The target is prefoldin subunit alpha, from Archaea.

Target sequence: MSDNKAEVQKKVMELQMLQHQAREVQRQAQMLEQQAGEMELVQQAIDDFSRAKAGSESFVTLTPGVFVKARIENTESVLLNVGGGAVVEKAVPDAKELIARQTQELRKMQDEMVVQLQKIMQRAEKSQEELRALVKQKESK

Starting minibinder sequence: MFAFLDLFLFFVLANFAAAFAESDGAKVGKDGKNGPTKEQRKNLKEDLKQLEEQHEEVKRAYDASDDPDEKKLLRRIMNFLRKNIDFLRALLA

Here is the predicted structure of the unmutated complex.
């Protein structure tokens, strides 16, 4: 009697822990997906920039929703924000490779987090089935 | 499990390129011929310290894990952190 009640309580806590873990992994996977998508947009922008002719006119963003007309001085390099308020100049081929590599790593991490999410959800489903069995056992006496 | 991963640190790592898109045009932090400014070096050193601490946390989780799929993910995260750590160390050198 008391062992069954304690076992049910232990299973409920296990299920709650698994559900919490699933929510956290899903949130992290969603953040990785968002970041990878933003980096893919940056890749496209750099690629478009590299195909422009030096001296050509372009619209550049001053702030979201506001553009100014500018003249492209050269298309050989870009400035990359590396954190800390610092930028570094990178040749376009090097910048494209760096960003492509980081995007691929984020996508691979996202894929592997989905695998972990699936495993956690399977454990939660099994834990829930065991809990139902324990509750049903208590009722059938 | 890896629920201990700092979500802020993921934003820092993923924001190298995203921060570029966000901070366009208004501010050019001159790294130039003399490298980062004193203030930039301070901020980059703090970022480096956080990356190093997270790498140690992920390594401990990797060593404690018996799940091949979890170890695969943790190894990928460690490799990603290592590349960014090496980049920041070279920038600060």
């Amino acid at each position: 009697m008391s062992d069954n009640k304690a076992e049910v309580q232990k299973k409920v806590m296990e299920l709650q822990m698994l559900q919490h873990q699933a929510r956290e992994v899903q949130r992290q996977a969603q953040m990785l997906e968002q970041q990878a998508g933003e980096m893919e947009l940056v890749q496209q922008a750099i690629d478009d920039f590299s195909r422009a002719k030096a001296g050509s006119e372009s619209f550049v963003t001053l702030t979201p929703g506001v553009f100014v007309k500018a003249r492209i001085e050269n298309t050989e390099s870009v400035l990359l924000n590396v954190g800390g308020g610092a930028v570094v100049e990178k040749a376009v081929p090097d910048a494209k490779e760096l960003i492509a590599r980081q995007t691929q790593e984020l996508r691979k991490m996202q894929d592997e987090m989905v695998v972990q999410l699936q495993k956690i959800m399977q454990r939660a489903e099994k834990s829930q089935e065991e809990l139902r069995a324990l509750v049903k056992q208590k009722e059938s006496k | 499990m890896f629920a201990f991963l700092d979500l802020f640190l993921f934003f820092v790592l993923a924001n190298f390129a995203a921060a570029f898109a966000e901070s366009d045009g208004a501010k050019v932090g001159k790294d130039g011929k003399n490298g980062p400014t004193k203030e930039q070096r301070k901020n980059l050193k703090e970022d480096l310290k956080q990356l190093e601490e997270q790498h140690e946390e992920v390594k401990r989780a990797y060593d404690a894990s018996d799940d091949p799929d979890e170890k695969k993910l943790l190894r990928r995260i460690m490799n990603f952190l290592r590349k960014n750590i090496d980049f920041l160390r070279a920038l600060l050198a």

Every structure and every effect on binding described here comes from computation, not experiment.

## Step 1: F10S

F10, in the binder's first helix, rests against target L32. The predicted effect of F10S on binding is neutral. Serine finds no lasting partner and the binder shifts its position, so the aromatic contact appears dispensable. The starting design remains the template, the best design so far, on which the next substitution is made.

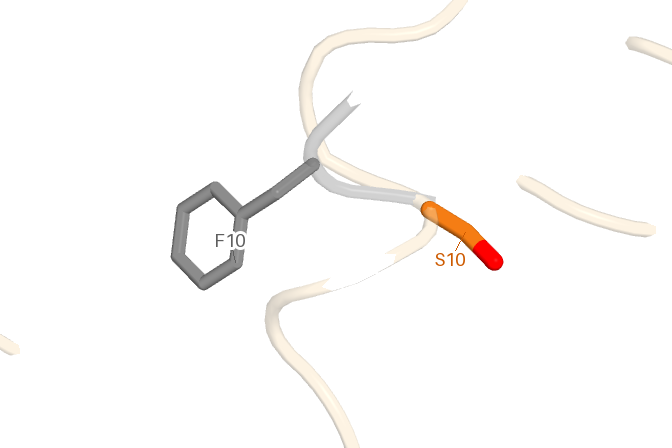
F10S, with the old binder laid onto the new pose and no target residue near enough to draw; close-ups show old side chains in gray, new ones in orange and target residues in blue. Dashes in these pictures mark polar contacts in a single prediction; the text goes by what most predictions agree on, which may be fewer bonds.

## Step 2: F2H + K72A + F80N

Binder F2, in the N-terminal loop, touches target Q116. In helix 4, K72 lies against target E112, and F80 covers target Q102, E105, L106 and M109. When introduced into this binder, the three substitutions are predicted to impair binding severely. No reliable bound arrangement emerges, and the template stays. Replacing a broad hydrophobic ring with a small amide makes F80N a plausible cause, though it is not tested alone.

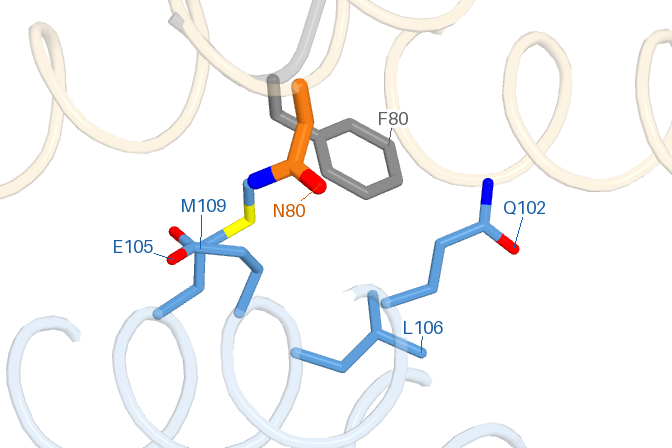
F80N, with the variant laid onto the earlier design's pose, beside target Q102, E105, L106 and M109.

## Step 3: L73I

L73, in binder helix 4, nestles among target M109, E112 and M113. The expected effect of L73I on affinity is strongly detrimental. The binder can no longer be placed with confidence, and leucine is kept. Isoleucine is equally large and hydrophobic but branches nearer the backbone, which probably suits both this site and the helix less well.

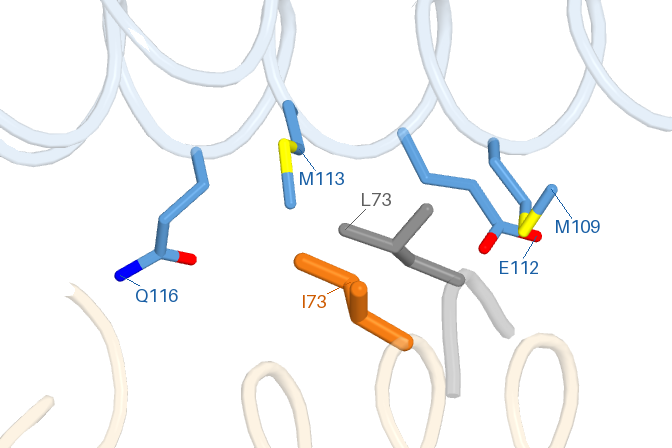
L73I beside target M109, E112, M113 and Q116.

## Step 4: A17I

A17, in binder helix 2, has no consistent target partner. A17I seems to leave predicted affinity intact. Isoleucine finds no partner either, while the binder shifts and its I77 loses contact with target M109. Added bulk that does not engage the target apparently offers little, and the template is unchanged.

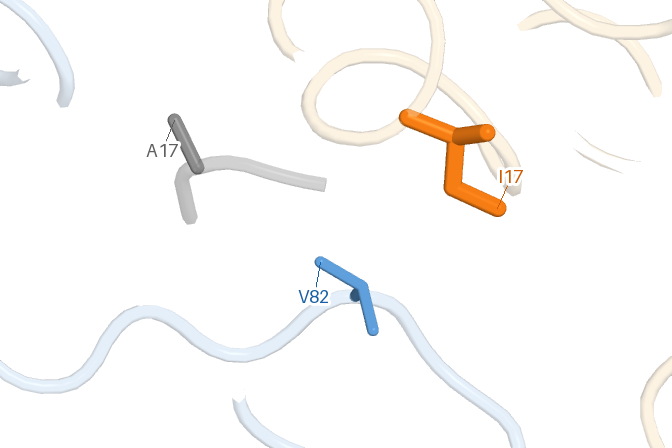
A17I, with the old binder laid onto the new pose, near target V82.

## Step 5: K83I

K83, in binder helix 4, makes no regular contact with the target. The predicted effect of K83I on binding is positive, and this variant becomes the template.

I83 lies against target R101. Arginine has a hydrocarbon stem that can support a nonpolar neighbor, and removing lysine may also relieve repulsion between positive charges. The binder repositions as well: its L9 and P36 reach target Q28 and A86, while its R76 loses a salt bridge to target E112. The benefit may therefore not be purely local.

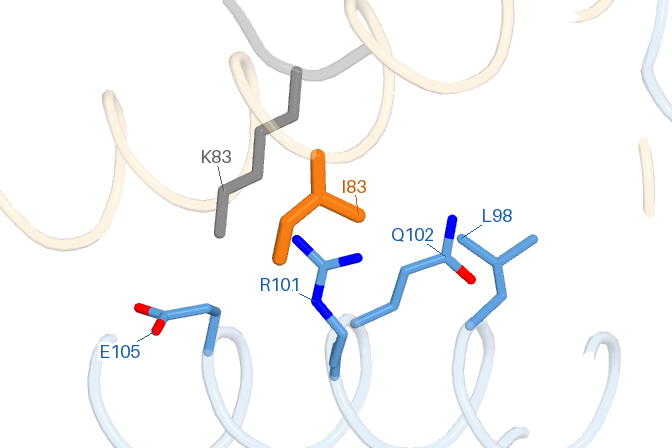
K83I beside target L98, R101, Q102 and E105.

## Step 6: L13H + Q40I + I83A

Binder L13, in helix 1, contacts target M31, L32 and Q35. Q40, in helix 3, hydrogen-bonds to the backbone of target G85 and touches A86, while I83 leans on target R101. Introduced together, these substitutions are predicted to impair binding greatly. The model gives no dependable complex, so the template stands. Each change could contribute: histidine brings polarity to a largely hydrophobic patch, isoleucine cannot make glutamine's hydrogen bond, and alanine has little reach.

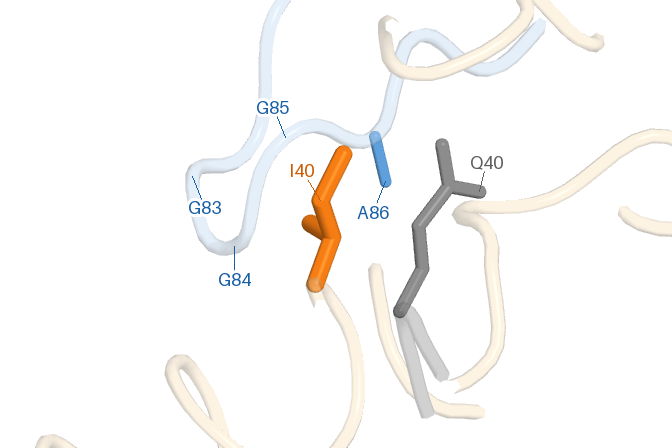
Q40I, with the variant laid onto the earlier design's pose, beside target G83, G84, G85 and A86.

## Step 7: E70D

Binder E70, in helix 4, only grazes target Q116. No effect on affinity is expected from E70D. The shorter aspartate does hydrogen-bond to Q116, but such a bond may do little more than replace one to water. The template keeps E70.

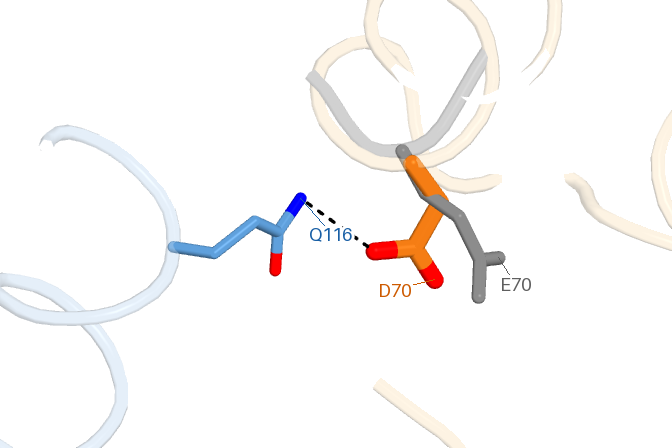
E70D beside target Q116.

## Step 8: N43H

N43, in binder helix 3, sits against G84 in a target loop. N43H seems to leave modelled affinity intact and is not carried forward. Histidine touches the same glycine, suggesting that either polar side chain can cover this exposed backbone.

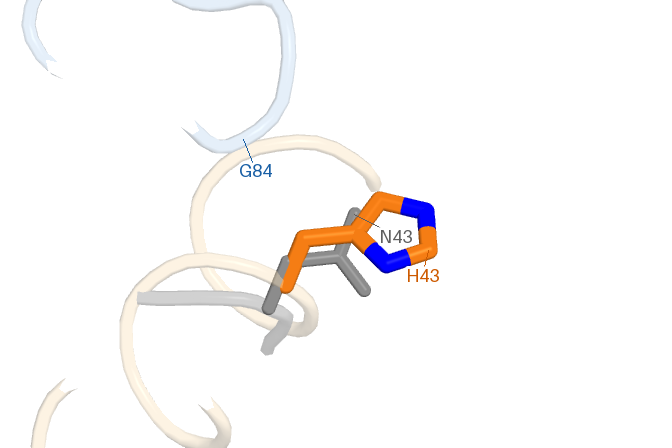
N43H beside target G84.

## Step 9: L13M

Binder L13 lies against target M31, L32 and Q35. The computed effect of L13M on binding is neutral. Methionine keeps M31 and Q35 but lets go of L32, so a flexible hydrophobic chain seems an adequate replacement. The template retains leucine.

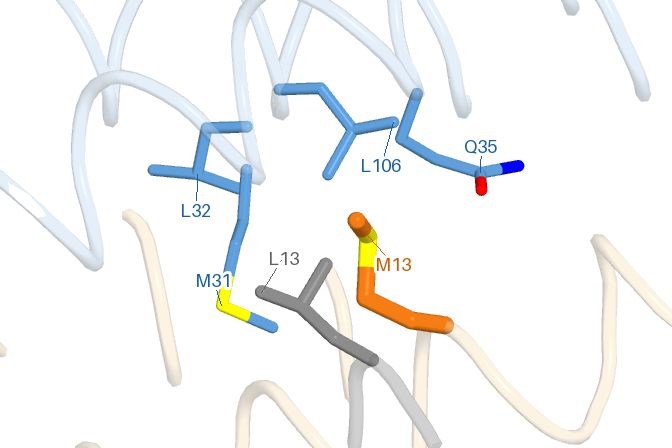
L13M beside target M31, L32, Q35 and L106.

## Step 10: F16Y

F16, in binder helix 2, touches target M39. In this binder, F16Y has no predicted effect on binding. Tyrosine keeps M39 and adds target Q35 and L106, but binder F2 loses target V25 and Q116. The gains and losses may cancel, and the template stays.

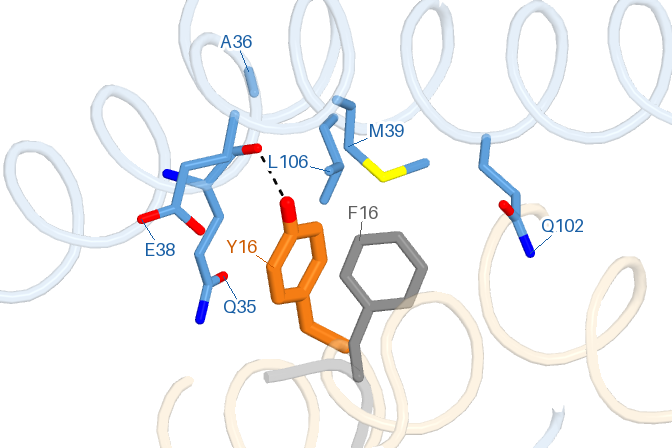
F16Y beside target Q35, A36, E38, M39, Q102 and L106.

## Step 11: L5S + F20A + F87L

Binder L5, in helix 1, brushes target Q28. F20, in helix 2, meets target M39 and V42, and F87, in helix 4, meets target V82 and L98. The expected effect of these substitutions on affinity is negligible, and none is kept.

S5 and A20 make no sustained contact, while L87 retains only L98. The binder shifts, bringing its F11 against target L32 and L106, which may compensate for the smaller side chains.

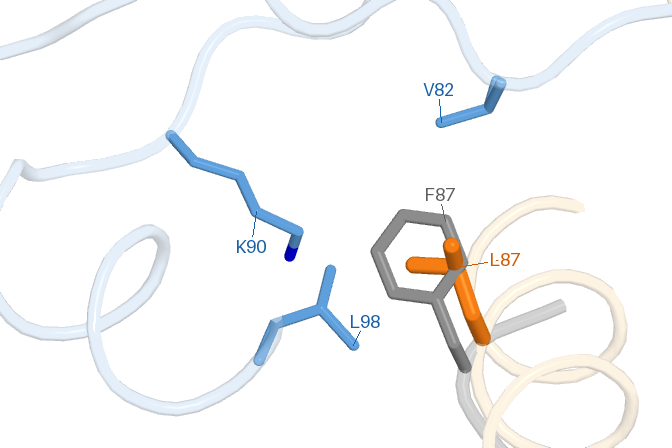
F87L beside target V82, K90 and L98.

## Step 12: A19Q + D67W + I83A

Binder A19, in helix 2, forms a backbone hydrogen bond with target N81. D67, in the loop before helix 4, makes a salt bridge with target K119, and I83 touches target R101. The combination seems to diminish predicted affinity sharply. No trustworthy complex is obtained, and the template holds.

Glutamine may crowd a close approach, and tryptophan cannot pair with lysine as aspartate does. I83A also appeared in step 6, making it a suspect, but neither step isolates it.

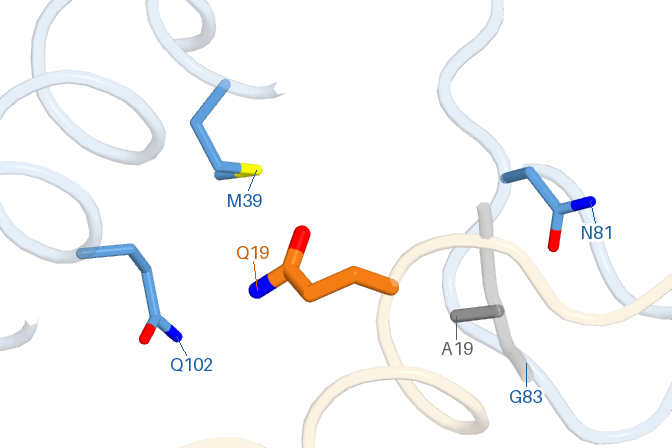
A19Q beside target M39, N81, G83 and Q102.

## Step 13: L44T

L44, in binder helix 3, covers target V82, G83 and G84, where a strand turns into a loop. The predicted effect of L44T on binding is negative. Threonine loses V82 and only skims the glycines. Because glycine offers no side chain, the binder probably has to supply the reach and hydrophobic surface here. Leucine stays.

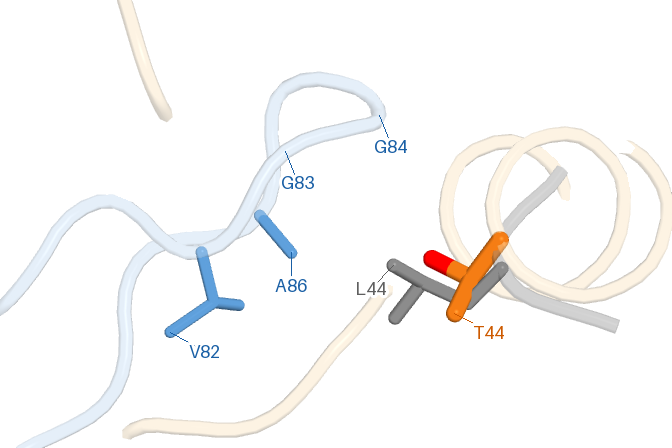
L44T beside target V82, G83, G84 and A86.

## Step 14: L73M

Binder L73 sits among target M109, E112 and M113. When introduced into the template, L73M is predicted to impair binding, so it is dropped. Methionine keeps E112 and M113 but loses M109. Nearby, binder K72 gains a salt bridge to target E112, while binder D67 loses its bridge to target K119. Together with the larger loss from L73I, this suggests that the site favors leucine's particular shape and that hydrophobicity alone is insufficient.

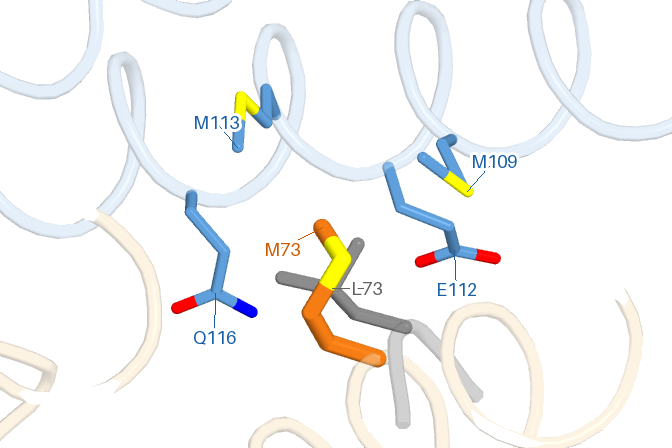
L73M beside target M109, E112, M113 and Q116.

## Step 15: F2Q + E22S + P36Q

Binder F2 touches target V25, Q116 and I120. E22, in helix 2, lightly contacts target N81 and G85, and the loop residue P36 rests on target A86 and V88. No effect on affinity is expected from the three substitutions, and the template is unchanged.

Neither glutamine holds a contact, and S22 only brushes N81. These positions thus seem peripheral, which also makes F2H a less likely cause of the loss in step 2.

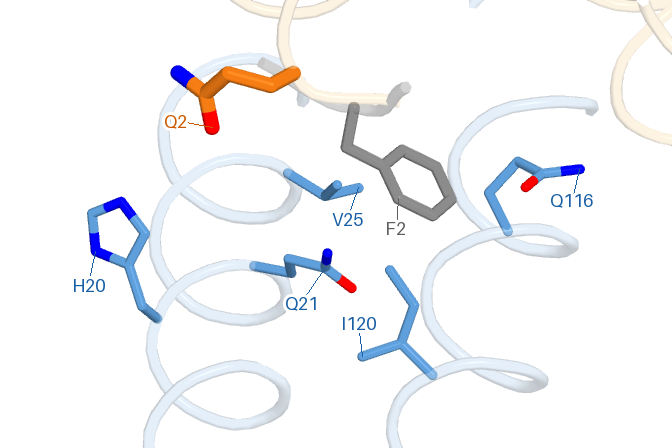
F2Q beside target H20, Q21, V25, Q116 and I120.

## Step 16: D6Q + N79K + F87T

Binder D6, in helix 1, hydrogen-bonds to target Q28 but lies near the like-charged target E24. N79, in helix 4, touches target E105, and F87 touches target V82 and L98. Together the substitutions seem to diminish predicted affinity greatly, and they are not adopted.

K79 forms a salt bridge with E105, and binder R76 regains its bridge to target E112. However, Q6 loses the hydrogen bonding, T87 scarcely reaches L98, and binder P36 and L44 lose contacts around the target's glycine loop. These losses probably outweigh the new charge pairs, though no single substitution can be blamed.

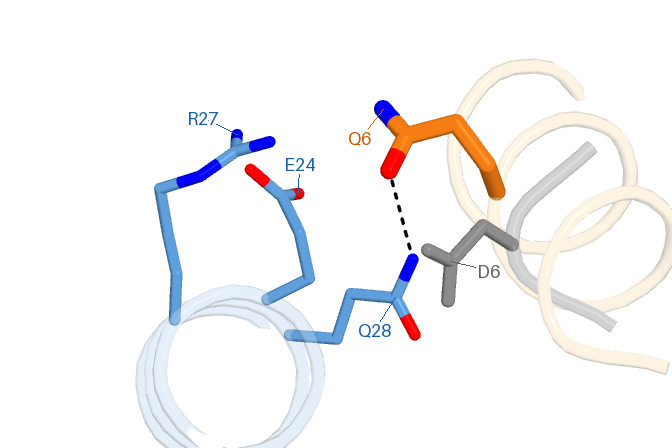
D6Q beside target E24, R27 and Q28.

## Step 17: E70L + R76H + F87E

All three positions lie in binder helix 4. E70 grazes target Q116, and F87 contacts target V82 and L98. R76 forms a salt bridge with target E105 and lies against M109 and the positively charged K108. The predicted effect of the combination on binding is positive, and it becomes the template.

L70 now settles against Q116. H76 hydrogen-bonds to E105 and still touches K108, probably with less repulsion because histidine is mostly uncharged. E87 keeps L98 and adds a salt bridge to target K90. Binder I83 also gains target Q102. Each change could help, but their shares cannot be separated.

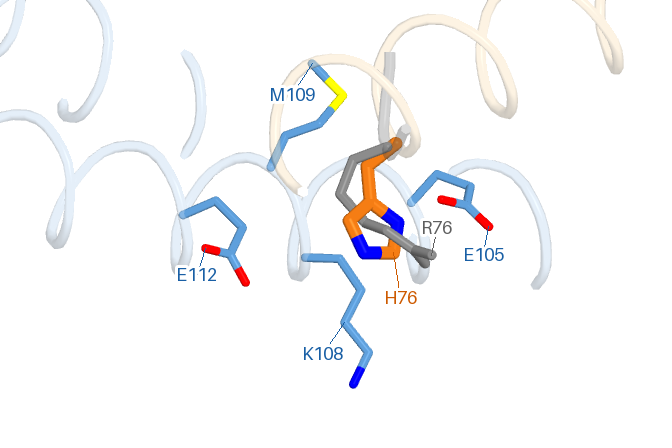
R76H beside target E105, K108, M109 and E112.

## Step 18: F11L + A14L + L91V

Binder F11, in helix 1, and A14, in the following loop, have no stable target partners. L91, in helix 4, touches target V88. Introduced together, the substitutions have no predicted effect on binding and are not kept.

L11 skims target Q28, L14 finds no partner, and V91 contacts target V82 as well as V88. The binder shifts, apparently reaching a different but comparable fit.

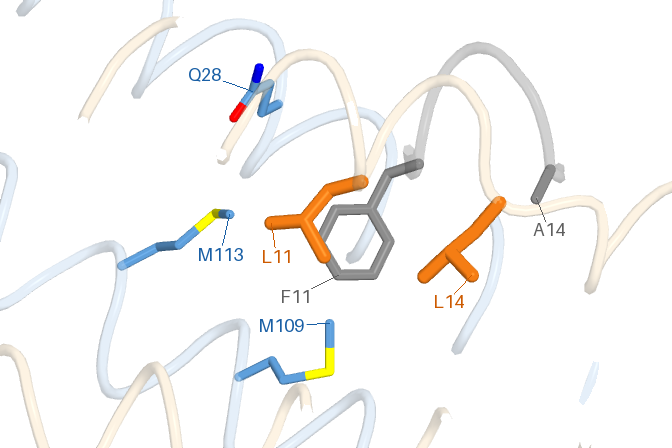
F11L and A14L, with the old binder laid onto the new pose, near target Q28, M109 and M113.

## The resulting design

The best design is the template from step 17, carrying E70L + R76H + K83I + F87E. Its interface is confidently modelled, and it is predicted to bind far better than the starting design.

Final sequence: MFAFLDLFLFFVLANFAAAFAESDGAKVGKDGKNGPTKEQRKNLKEDLKQLEEQHEEVKRAYDASDDPDLKKLLRHIMNFLRINIDELRALLA

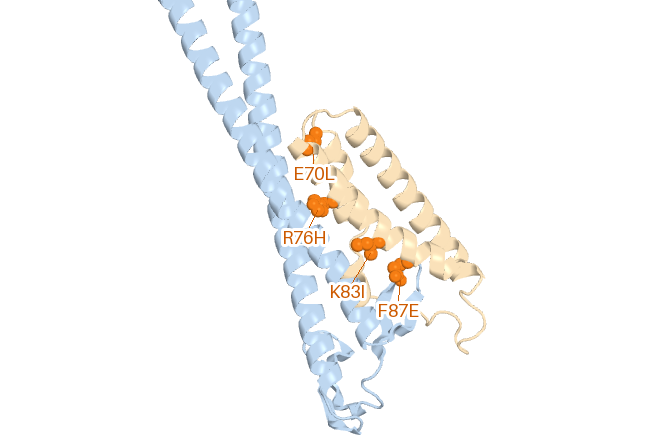
The whole final complex, with the target in pale blue, the binder in pale orange and side chains that differ from the start as orange spheres.

## What this target wants from a binder

The predictions favor binder helix 4 lying along the target helix from L98 to K119, with a hydrophobic center. Single substitutions give the firmest support to leucine at binder position 73, against target M109 and M113, and isoleucine at 83, against target R101. F80 covers target L106 and M109, although its importance is inferred from its contacts and a combined change.

Around this center, the favored design pairs binder D67 and D69 with target K119, L70 with Q116, H76 with E105, and E87 with K90. The last three are supported only as a group.

A second contact area surrounds the target's glycine loop. It favors leucine over threonine at binder position 44, with binder Q40, N43 and D47 hydrogen-bonding to the loop backbone. The backbone of binder A26 and V28 pairs with target G85 and V87.

Binder positions 2, 10, 13, 16, 17 and 43 tolerate at least some change. The predictions argue against reshaping L73 or shortening L44, and suggest caution about shrinking F80 or I83. They also warn against counting on an extra hydrogen bond or salt bridge, especially when it comes with a loss of close packing.